The target is a protein from Bacteroidaceae designated "Staphylococcal protein", possibly just one domain of it.

Target sequence: MTLYDTKMMSLLNKLKEYDNQIIMLEKELKALIDQYSDGVTLKQQITLYQLMRSDLNYKNNKKIIESKLTLLRAERDKYYTDEMVNIQRMMDYI

Starting minibinder sequence: SEELQRILSYIKEHGNPAQQAMYRQEQRDQAQAEATSDEALQNRALKDILYIFDRLADAYARIMAREGAQ

Here is the predicted structure of the unmutated complex.
């Protein structure tokens, strides 16, 4: 067990936690979109797509989910960047 | 439909790796939907097609907004 290995495992585990949360939000977005496809044929696909994207309920719920995704992705990226700097500084002292 | 084809063509040629992976998944889902007569499989493919189109349309819109702002 090296100090580097321990820090890298901790980083990867934390990134995995972020990625799992992001995946859950992406599943919520897909579930929102799935509501609009029931009872529709492939022939109706373009009309369905246009109606879905103009629907106020879709727009409002999508914005909520995307706001959460934006914040979570920024938090993940900040954590990665900060921790890589800390690891590099630790390696430089040694 | 012209708009959708423009979006797909742009992502195919200029998208980042994640956007290009979405394009390839979209093509696979469309091919699967066209190849099967099973209504449950077609409905599942349609849901995936709509999800991927929505994601690619948003990506394209963000790219065009950035390029227009510059």
């Amino acid at each position: 067990m090296t100090l580097y290995d321990t820090k890298m495992m901790s980083l990867l585990n934390k990134l995995k936690e972020y990625d799992n949360q992001i995946i859950m939000l992406e599943k919520e977005l897909k579930a929102l979109i799935d509501q609009y496809s029931d009872g529709v044929t492939l022939k109706q696909q373009i009309t369905l797509y246009q109606l879905m994207r103009s629907d106020l309920n879709y727009k409002n719920n999508k914005k909520i989910i995307e706001s959460k995704l934006t914040l979570l992705r920024a938090e993940r990226d900040k954590y990665y960047t900060d921790e890589m700097v800390n690891i590099q500084r630790m390696m430089d002292y040694i | 439909s012209e708009e959708l084809q423009r979006i797909l063509s742009y992502i195919k040629e200029h998208g980042n790796p994640a956007q290009q992976a979405m394009y390839r998944q979209e093509q696979r889902d469309q091919a699967q939907a066209e190849a099967t007569s099973d209504e449950a499989l077609q409905n599942r493919a349609l849901k995936d097609i709509l999800y991927i189109f929505d994601r690619l349309a948003d990506a394209y819109a963000r790219i065009m907004a950035r390029e227009g702002a510059q």

All structures and binding outcomes here come from computation, not from experiment.

The first step applies Phe53Glu/Asp58Val to the starting design, which is the parent until a variant betters it. On the binder's third helix, Phe53 rests against target Tyr49, while Asp58 forms salt bridges with target Arg53 and Lys62, close to the like-charged Glu66. Following these mutations, the complex is predicted to be less stable. The variant cannot be placed reliably, so its contacts are unknown. Lost aromatic packing, lost charge pairing or both may be responsible.

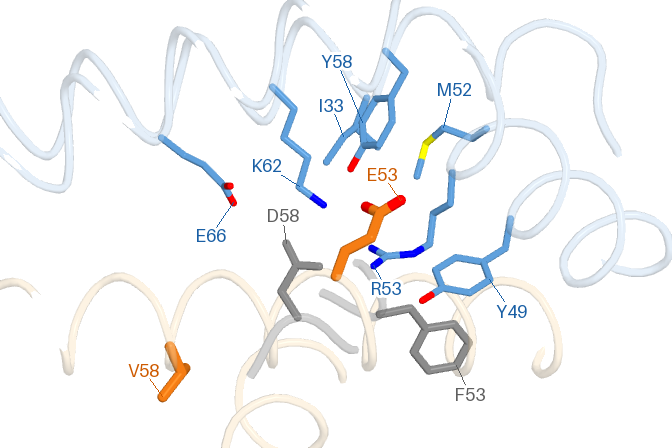
Phe53Glu/Asp58Val on the parent's pose, with old side chains gray, new ones orange, and target residues, including Tyr49, Arg53 and Lys62, blue. Dashes in these pictures mark polar contacts in a single prediction; the text follows the consensus of the predictions, so the two can differ.

Asp54Ile/Ala57Leu changes the same helix. Binder Asp54 lies against target Ile33 and Met52, pairs with Arg53 and Lys62, and makes hydrogen bonds to Tyr58 and, through backbone, to Arg53. Binder Ala57 only grazes target Tyr49 and Arg53. I'd call this pair a predicted loser for binding. No dependable binding mode emerges, plausibly because isoleucine cannot sustain the carboxylate's polar network, though the leucine may also matter.

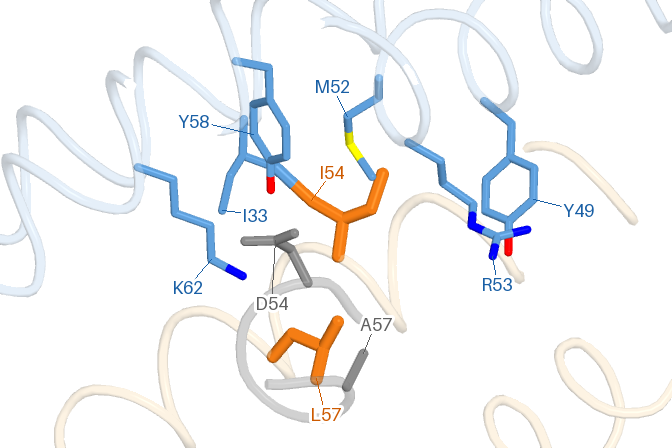
Asp54Ile/Ala57Leu beside target Ile33, Tyr49, Met52, Arg53, Tyr58 and Lys62.

Lys47Asn/Tyr51Asp falls earlier in the third helix. Binder Lys47 touches target Asp34 and pairs with Asp38, and binder Tyr51 covers target Leu29, Lys30 and Ile33. With these mutations, the binder is expected to hold the target less firmly. Its placement is uncertain, but asparagine gives up a charge, and aspartate is probably a poor substitute for a ring on a largely nonpolar patch.

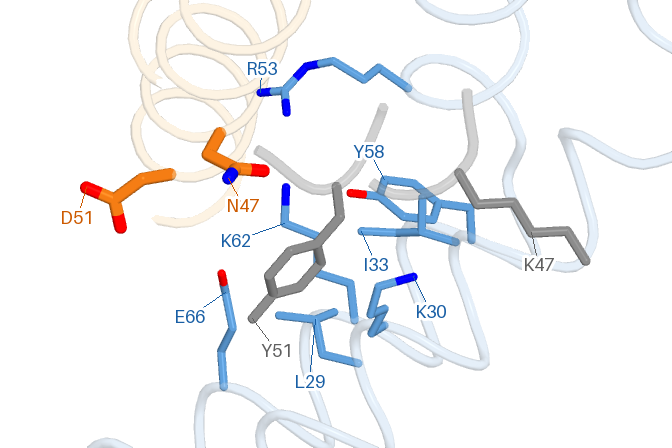
Lys47Asn/Tyr51Asp overlaid on the parent's pose, with target Leu29, Lys30 and Ile33.

Leu4Ala/Ala57Leu brings in the first helix, where binder Leu4 meets target Ile46 and Tyr49. Binder Ala57 makes only glancing contact with that tyrosine and target Arg53. Relative to the parent, predicted affinity is lowered, and the new contacts are unresolved. Trimming Leu4 may cost hydrophobic contact, but Ala57Leu has now appeared in both this and an earlier losing pair and could contribute.

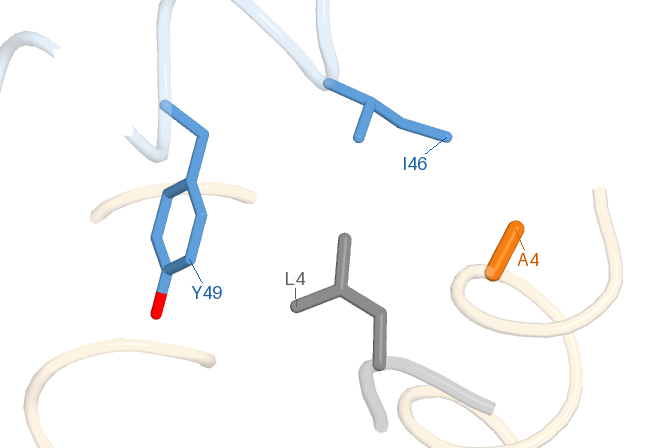
Leu4Ala on the parent's pose, with target Ile46 and Tyr49.

In Ala33Leu/Arg55Asn, the alanine sits on the binder's second helix against target Leu42. The arginine, on the third, touches target Leu29 and pairs with Glu66, near the positive Lys62. Introduced into the parent, the mutations produce a computed loss in binding. There is no trustworthy structure to inspect. Leucine might crowd a spot that fits alanine, and asparagine cannot keep the salt bridge.

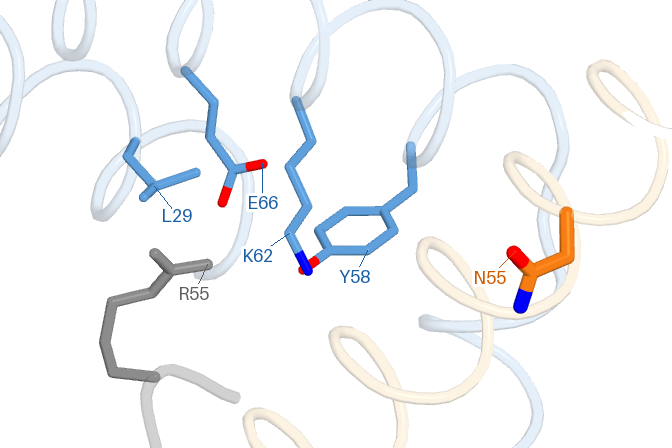
Arg55Asn superimposed on the parent's pose, with target Leu29, Lys62 and Glu66.

Phe53His/Asp54Glu alters the binder's ring on target Tyr49 and the carboxylate held among target Arg53, Tyr58 and Lys62. The variant is predicted to bind worse, and has no well-defined position on the target. Both mutations look conservative, yet histidine is more polar than phenylalanine, and glutamate's extra methylene could push the charge out of register with its partners.

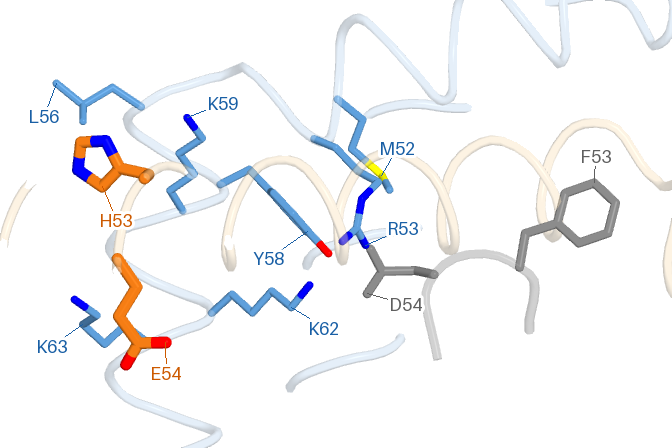
Phe53His/Asp54Glu on the parent's pose, with target Met52, Arg53, Tyr58 and Lys62.

The next step is Leu46Tyr/Leu50Tyr, in the third helix. Binder Leu46 nestles among target Ser37, Val40, Leu42 and Gln45, and binder Leu50 among target Ser37, Leu48 and Tyr49. Following the change, the modelled complex is less stable. Where the tyrosines would sit is unclear, but one or both may be too bulky for spaces that accommodate leucine.

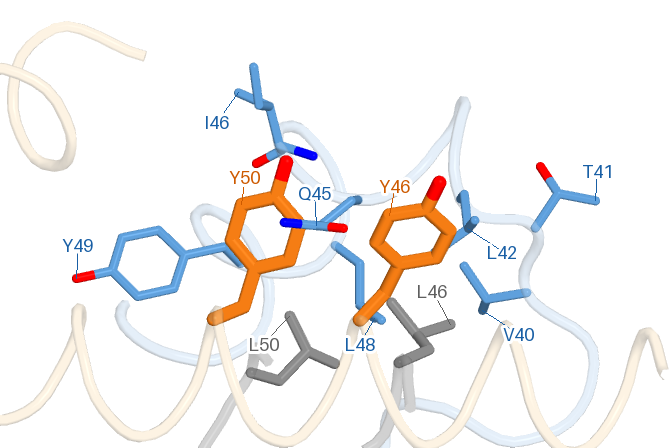
Leu46Tyr/Leu50Tyr overlaid on the parent's pose, with target Val40, Leu42, Gln45, Leu48 and Tyr49.

Lys47Trp/Asp58Trp replaces the binder lysine paired with target Asp38 and the aspartate paired with target Arg53 and Lys62. On the prediction, I'd call it a loser for binding. The variant finds no convincing fit. Large neutral rings offer surface to bury, but that probably does not make up for complementary charge at such polar sites.

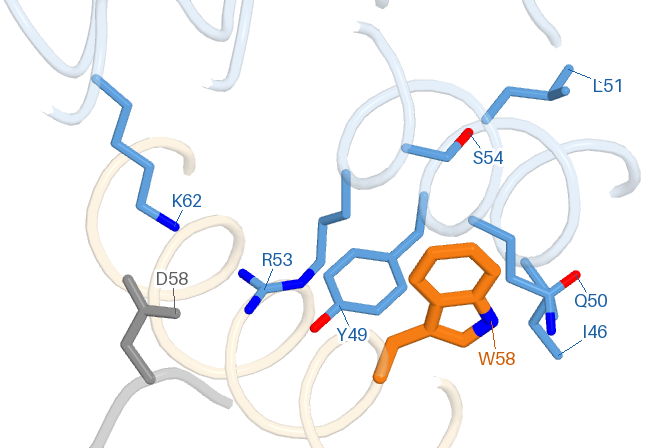
Asp58Trp on the parent's pose, with target Tyr49, Arg53 and Lys62.

Tyr51Phe/Arg55Gln changes the binder's ring over target Leu29, Lys30 and Ile33, along with the arginine that reaches target Glu66. With this pair, the binder is predicted to grip less firmly, and its contacts cannot be assigned. Phenylalanine removes just a hydroxyl whereas glutamine removes a charge, which makes position 55 the likelier cause, although this step cannot separate them.

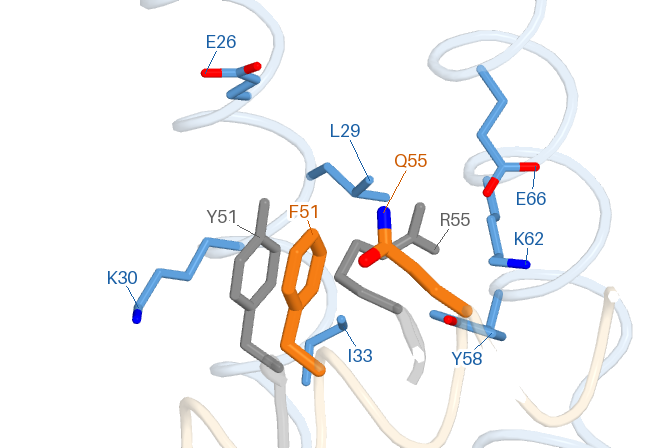
Tyr51Phe/Arg55Gln with target Leu29, Lys30, Ile33, Lys62 and Glu66.

Leu46Gln/Asp58Glu acts on the binder leucine beside target Val40 and Leu42 and the aspartate bridging target Arg53 and Lys62. Compared with the parent, computed affinity is lowered. The bound geometry is in doubt. A polar amide may suit the leucine's niche poorly, or the longer acid may pair less well despite keeping its charge.

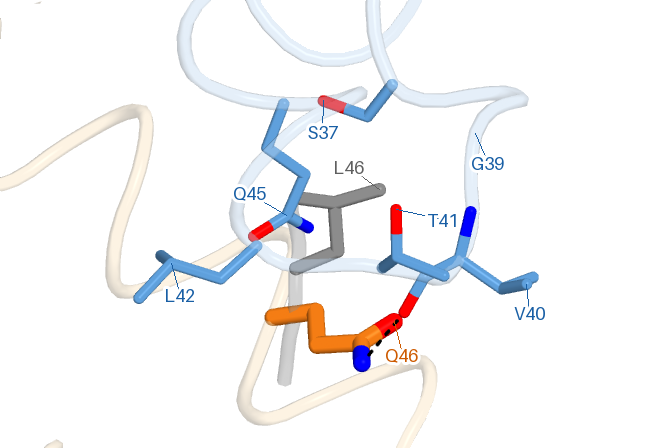
Leu46Gln with target Ser37, Val40, Leu42 and Gln45.

Tyr51Phe/Ala61Glu revisits the ring on target Leu29, Lys30 and Ile33 and changes binder Ala61, a third-helix residue with no consistent target contact. Introduced into the parent, it produces a predicted gain in binding, and both mutations are carried forward. Binder Glu61 forms a salt bridge with target Arg53, while binder Phe51 keeps target Lys30 and Ile33 but leaves Leu29. Elsewhere, binder Gln30 gains a hydrogen bond to target Gln45, and binder Lys47 gains bonds to target Ser37 and the Asp34 backbone. The added charge pair is a plausible explanation, though neither mutation is tested alone.

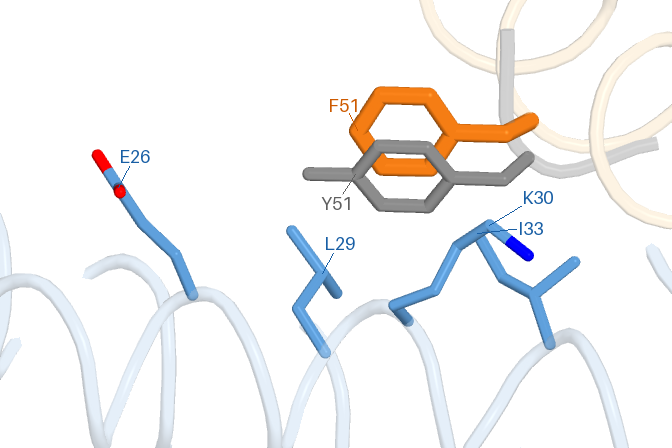
Tyr51Phe with target Glu26, Leu29, Lys30 and Ile33.

Ile49Leu/Glu61Arg is made on this new parent. Binder Ile49, in the third helix, just brushes target Leu42 and Gln45, and binder Glu61 pairs with target Arg53. Following the mutations, the complex is predicted to be far less stable, with no reliable arrangement. Reversing the charge would set arginine against arginine, a likelier culprit than the subtle change at position 49.

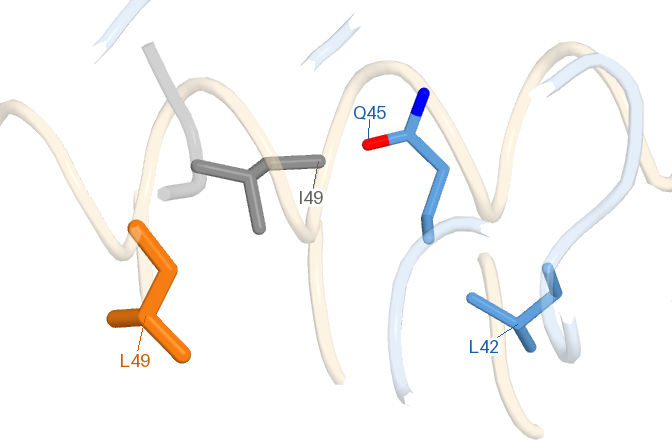
Ile49Leu with target Leu42 and Gln45.

Phe53Arg/Ala57Glu places charges where binder Phe53 leans on target Tyr49 and binder Ala57 scarcely reaches target Tyr49 and Arg53. I'd call it a heavy loser for predicted binding. Neither new side chain can be located with confidence. Arginine at 53 would remove aromatic packing and add positive charge near a basic patch, which could mask whatever the glutamate does.

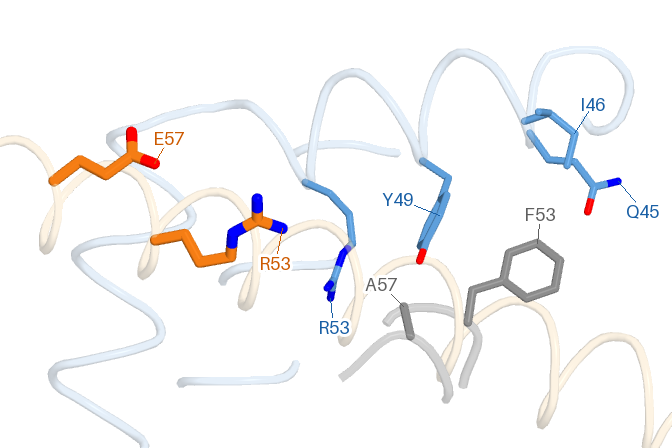
Phe53Arg/Ala57Glu on the parent's pose, with target Ile46, Tyr49 and Arg53.

In Ala33Leu/Lys47His, the binder's alanine touches target Leu42, and its lysine engages target Asp34, Ser37 and Asp38. With these mutations, the binder is expected to hold the target much less firmly. No clear interface is modelled. Histidine, shorter and mostly neutral, may miss the lysine's polar partners, and crowding by the leucine again remains possible.

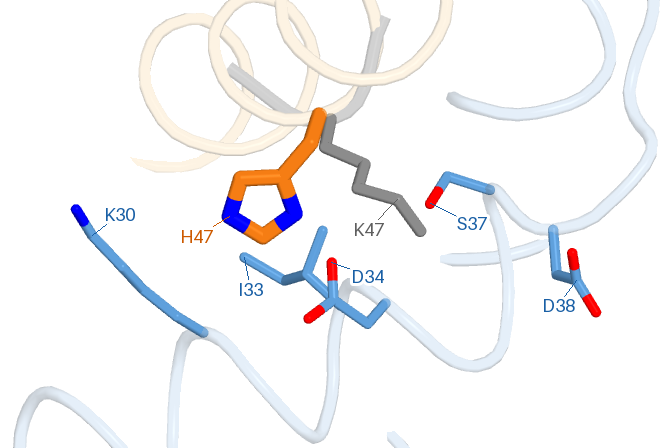
Lys47His with target Asp34, Ser37 and Asp38.

Leu46Gln/Glu61Gln puts amides in place of the binder leucine now against target Ser37, Val40 and Gln45 and the glutamate paired with target Arg53. Relative to the parent, predicted affinity is sharply lowered, and the contacts are undetermined. Glutamine keeps glutamate's shape without its charge, so the salt bridge may matter, but Leu46Gln also belongs to an earlier losing pair.

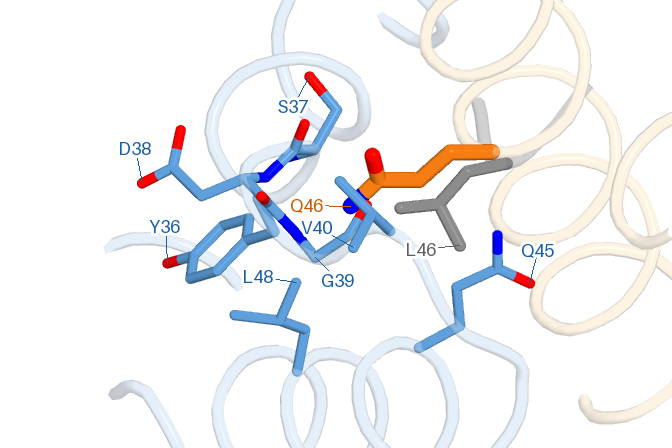
Leu46Gln among target Ser37, Val40, Gln45 and Leu48.

Ile49Val/Glu61Arg shortens the binder side chain that skims target Leu42 and Gln45 and reverses the charge facing target Arg53. In the parent, this produces a large computed loss in binding, without a credible docked structure. Glu61Arg fares badly alongside either leucine or valine at 49, which points toward charge repulsion without proving it.

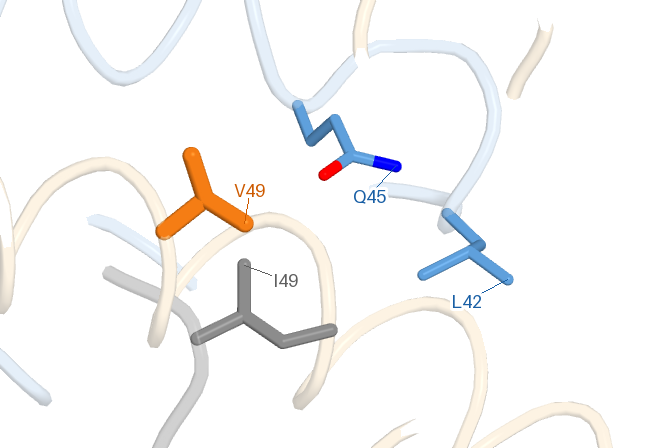
Ile49Val overlaid on the parent's pose, with target Leu42 and Gln45.

Phe51Leu/Arg55Asn exchanges the binder's ring on target Lys30 and Ile33 and its arginine paired with target Glu66. The variant is predicted to bind far worse, and its orientation is unsettled. Every pair that removes Arg55 has lost, suggesting that its salt bridge is worth the nearness of target Lys62. Leucine may also cover less surface than the ring.

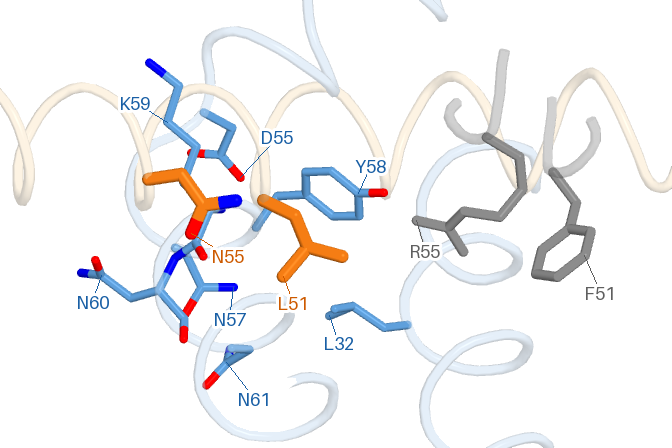
Phe51Leu/Arg55Asn on the parent's pose, with target Leu32, Asn57, Tyr58 and Lys59.

Ser37Asp/Ala57Glu combines a binder loop serine that has no persistent target contact with the alanine at the fringe of target Tyr49 and Arg53. Following these mutations, the modelled complex is far more stable, and the variant becomes the parent. Binder Glu57 lies against both target residues, hydrogen bonding to Tyr49 and forming a salt bridge with Arg53, while binder Asp37 still has no regular partner. Binder Phe53 adds contact with target Ile46 and a backbone hydrogen bond to Tyr49. In exchange, binder Lys47 loses its links to target Asp38 and the Asp34 backbone, and binder Asp54 its backbone hydrogen bond to target Arg53. The contacts favor Glu57 as the explanation, implying that Phe53Arg drove the earlier loss, but an indirect effect of the loop mutation cannot be excluded.

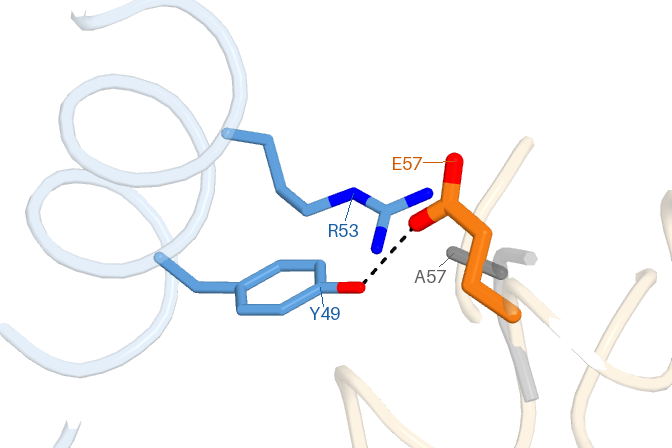
Ala57Glu with target Tyr49 and Arg53.

Met22Gln/Phe53Met changes binder Met22, a second-helix residue without lasting target contact, and binder Phe53, now against target Ile46 and Tyr49. Following this pair, the complex is predicted to be much less stable, so the parent stands. The new contacts are unknown. Flexible methionine may be a poor stand-in for a flat ring, and any effect at position 22 is not explained by target contacts.

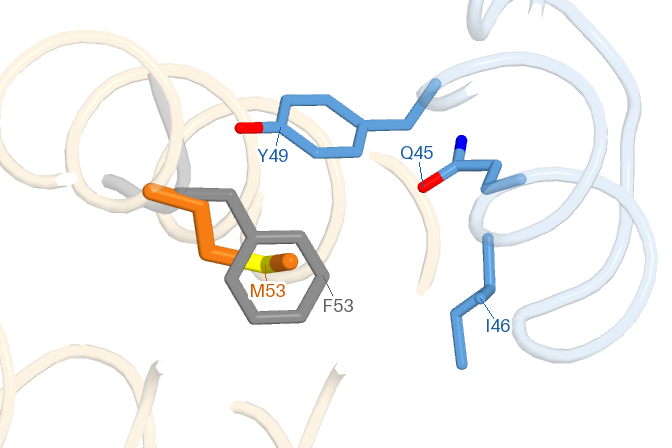
Phe53Met with target Gln45, Ile46 and Tyr49.

The best design overall is Ser37Asp/Tyr51Phe/Ala57Glu/Ala61Glu. It is predicted to bind far better than the start, through a confidently modelled interface.

Final sequence: SEELQRILSYIKEHGNPAQQAMYRQEQRDQAQAEATDDEALQNRALKDILFIFDRLEDAYERIMAREGAQ

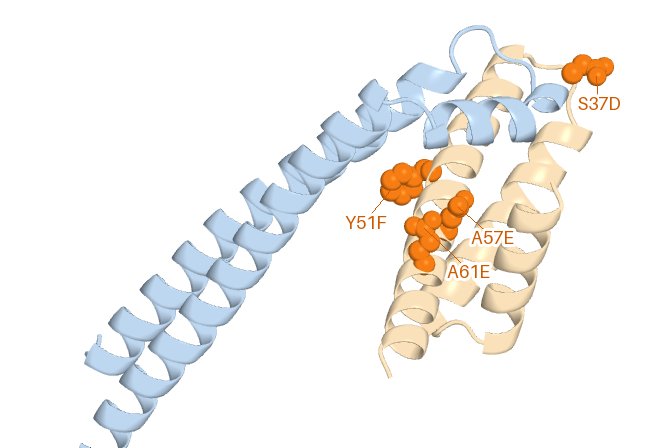
The whole final complex, with the target pale blue, the binder pale orange and side chains that differ from the start as orange spheres.

The predictions favor a binder whose third helix presents hydrophobic side chains next to an acidic cluster. Binder Asp54, Glu57, Asp58 and Glu61 all pair with target Arg53, and the aspartates also reach target Lys62. Both improving steps include a glutamate replacing an alanine near that arginine. For packing, the predictions favor leucine at binder 46 and 50, against target Val40, Gln45, Leu48 and Tyr49, an aromatic ring at binder 51 over target Lys30 and Ile33, and phenylalanine at binder 53 on target Ile46 and Tyr49.

Around this center, the favored design keeps binder Arg55 opposite target Glu66, binder Asp48 opposite target Lys30, and binder Lys47 by target Asp34 and Ser37, with support from binder Leu4, Gln30 and Ala33. The changes to avoid, on these predictions, are neutralizing or reversing the acids, lengthening the aspartates at 54 and 58, replacing Phe53, Lys47 or Arg55, giving up the ring at 51, enlarging Ala33, and putting polar or bulky groups in place of the interface leucines. Since every step changes a pair of residues, each single-position preference remains an inference.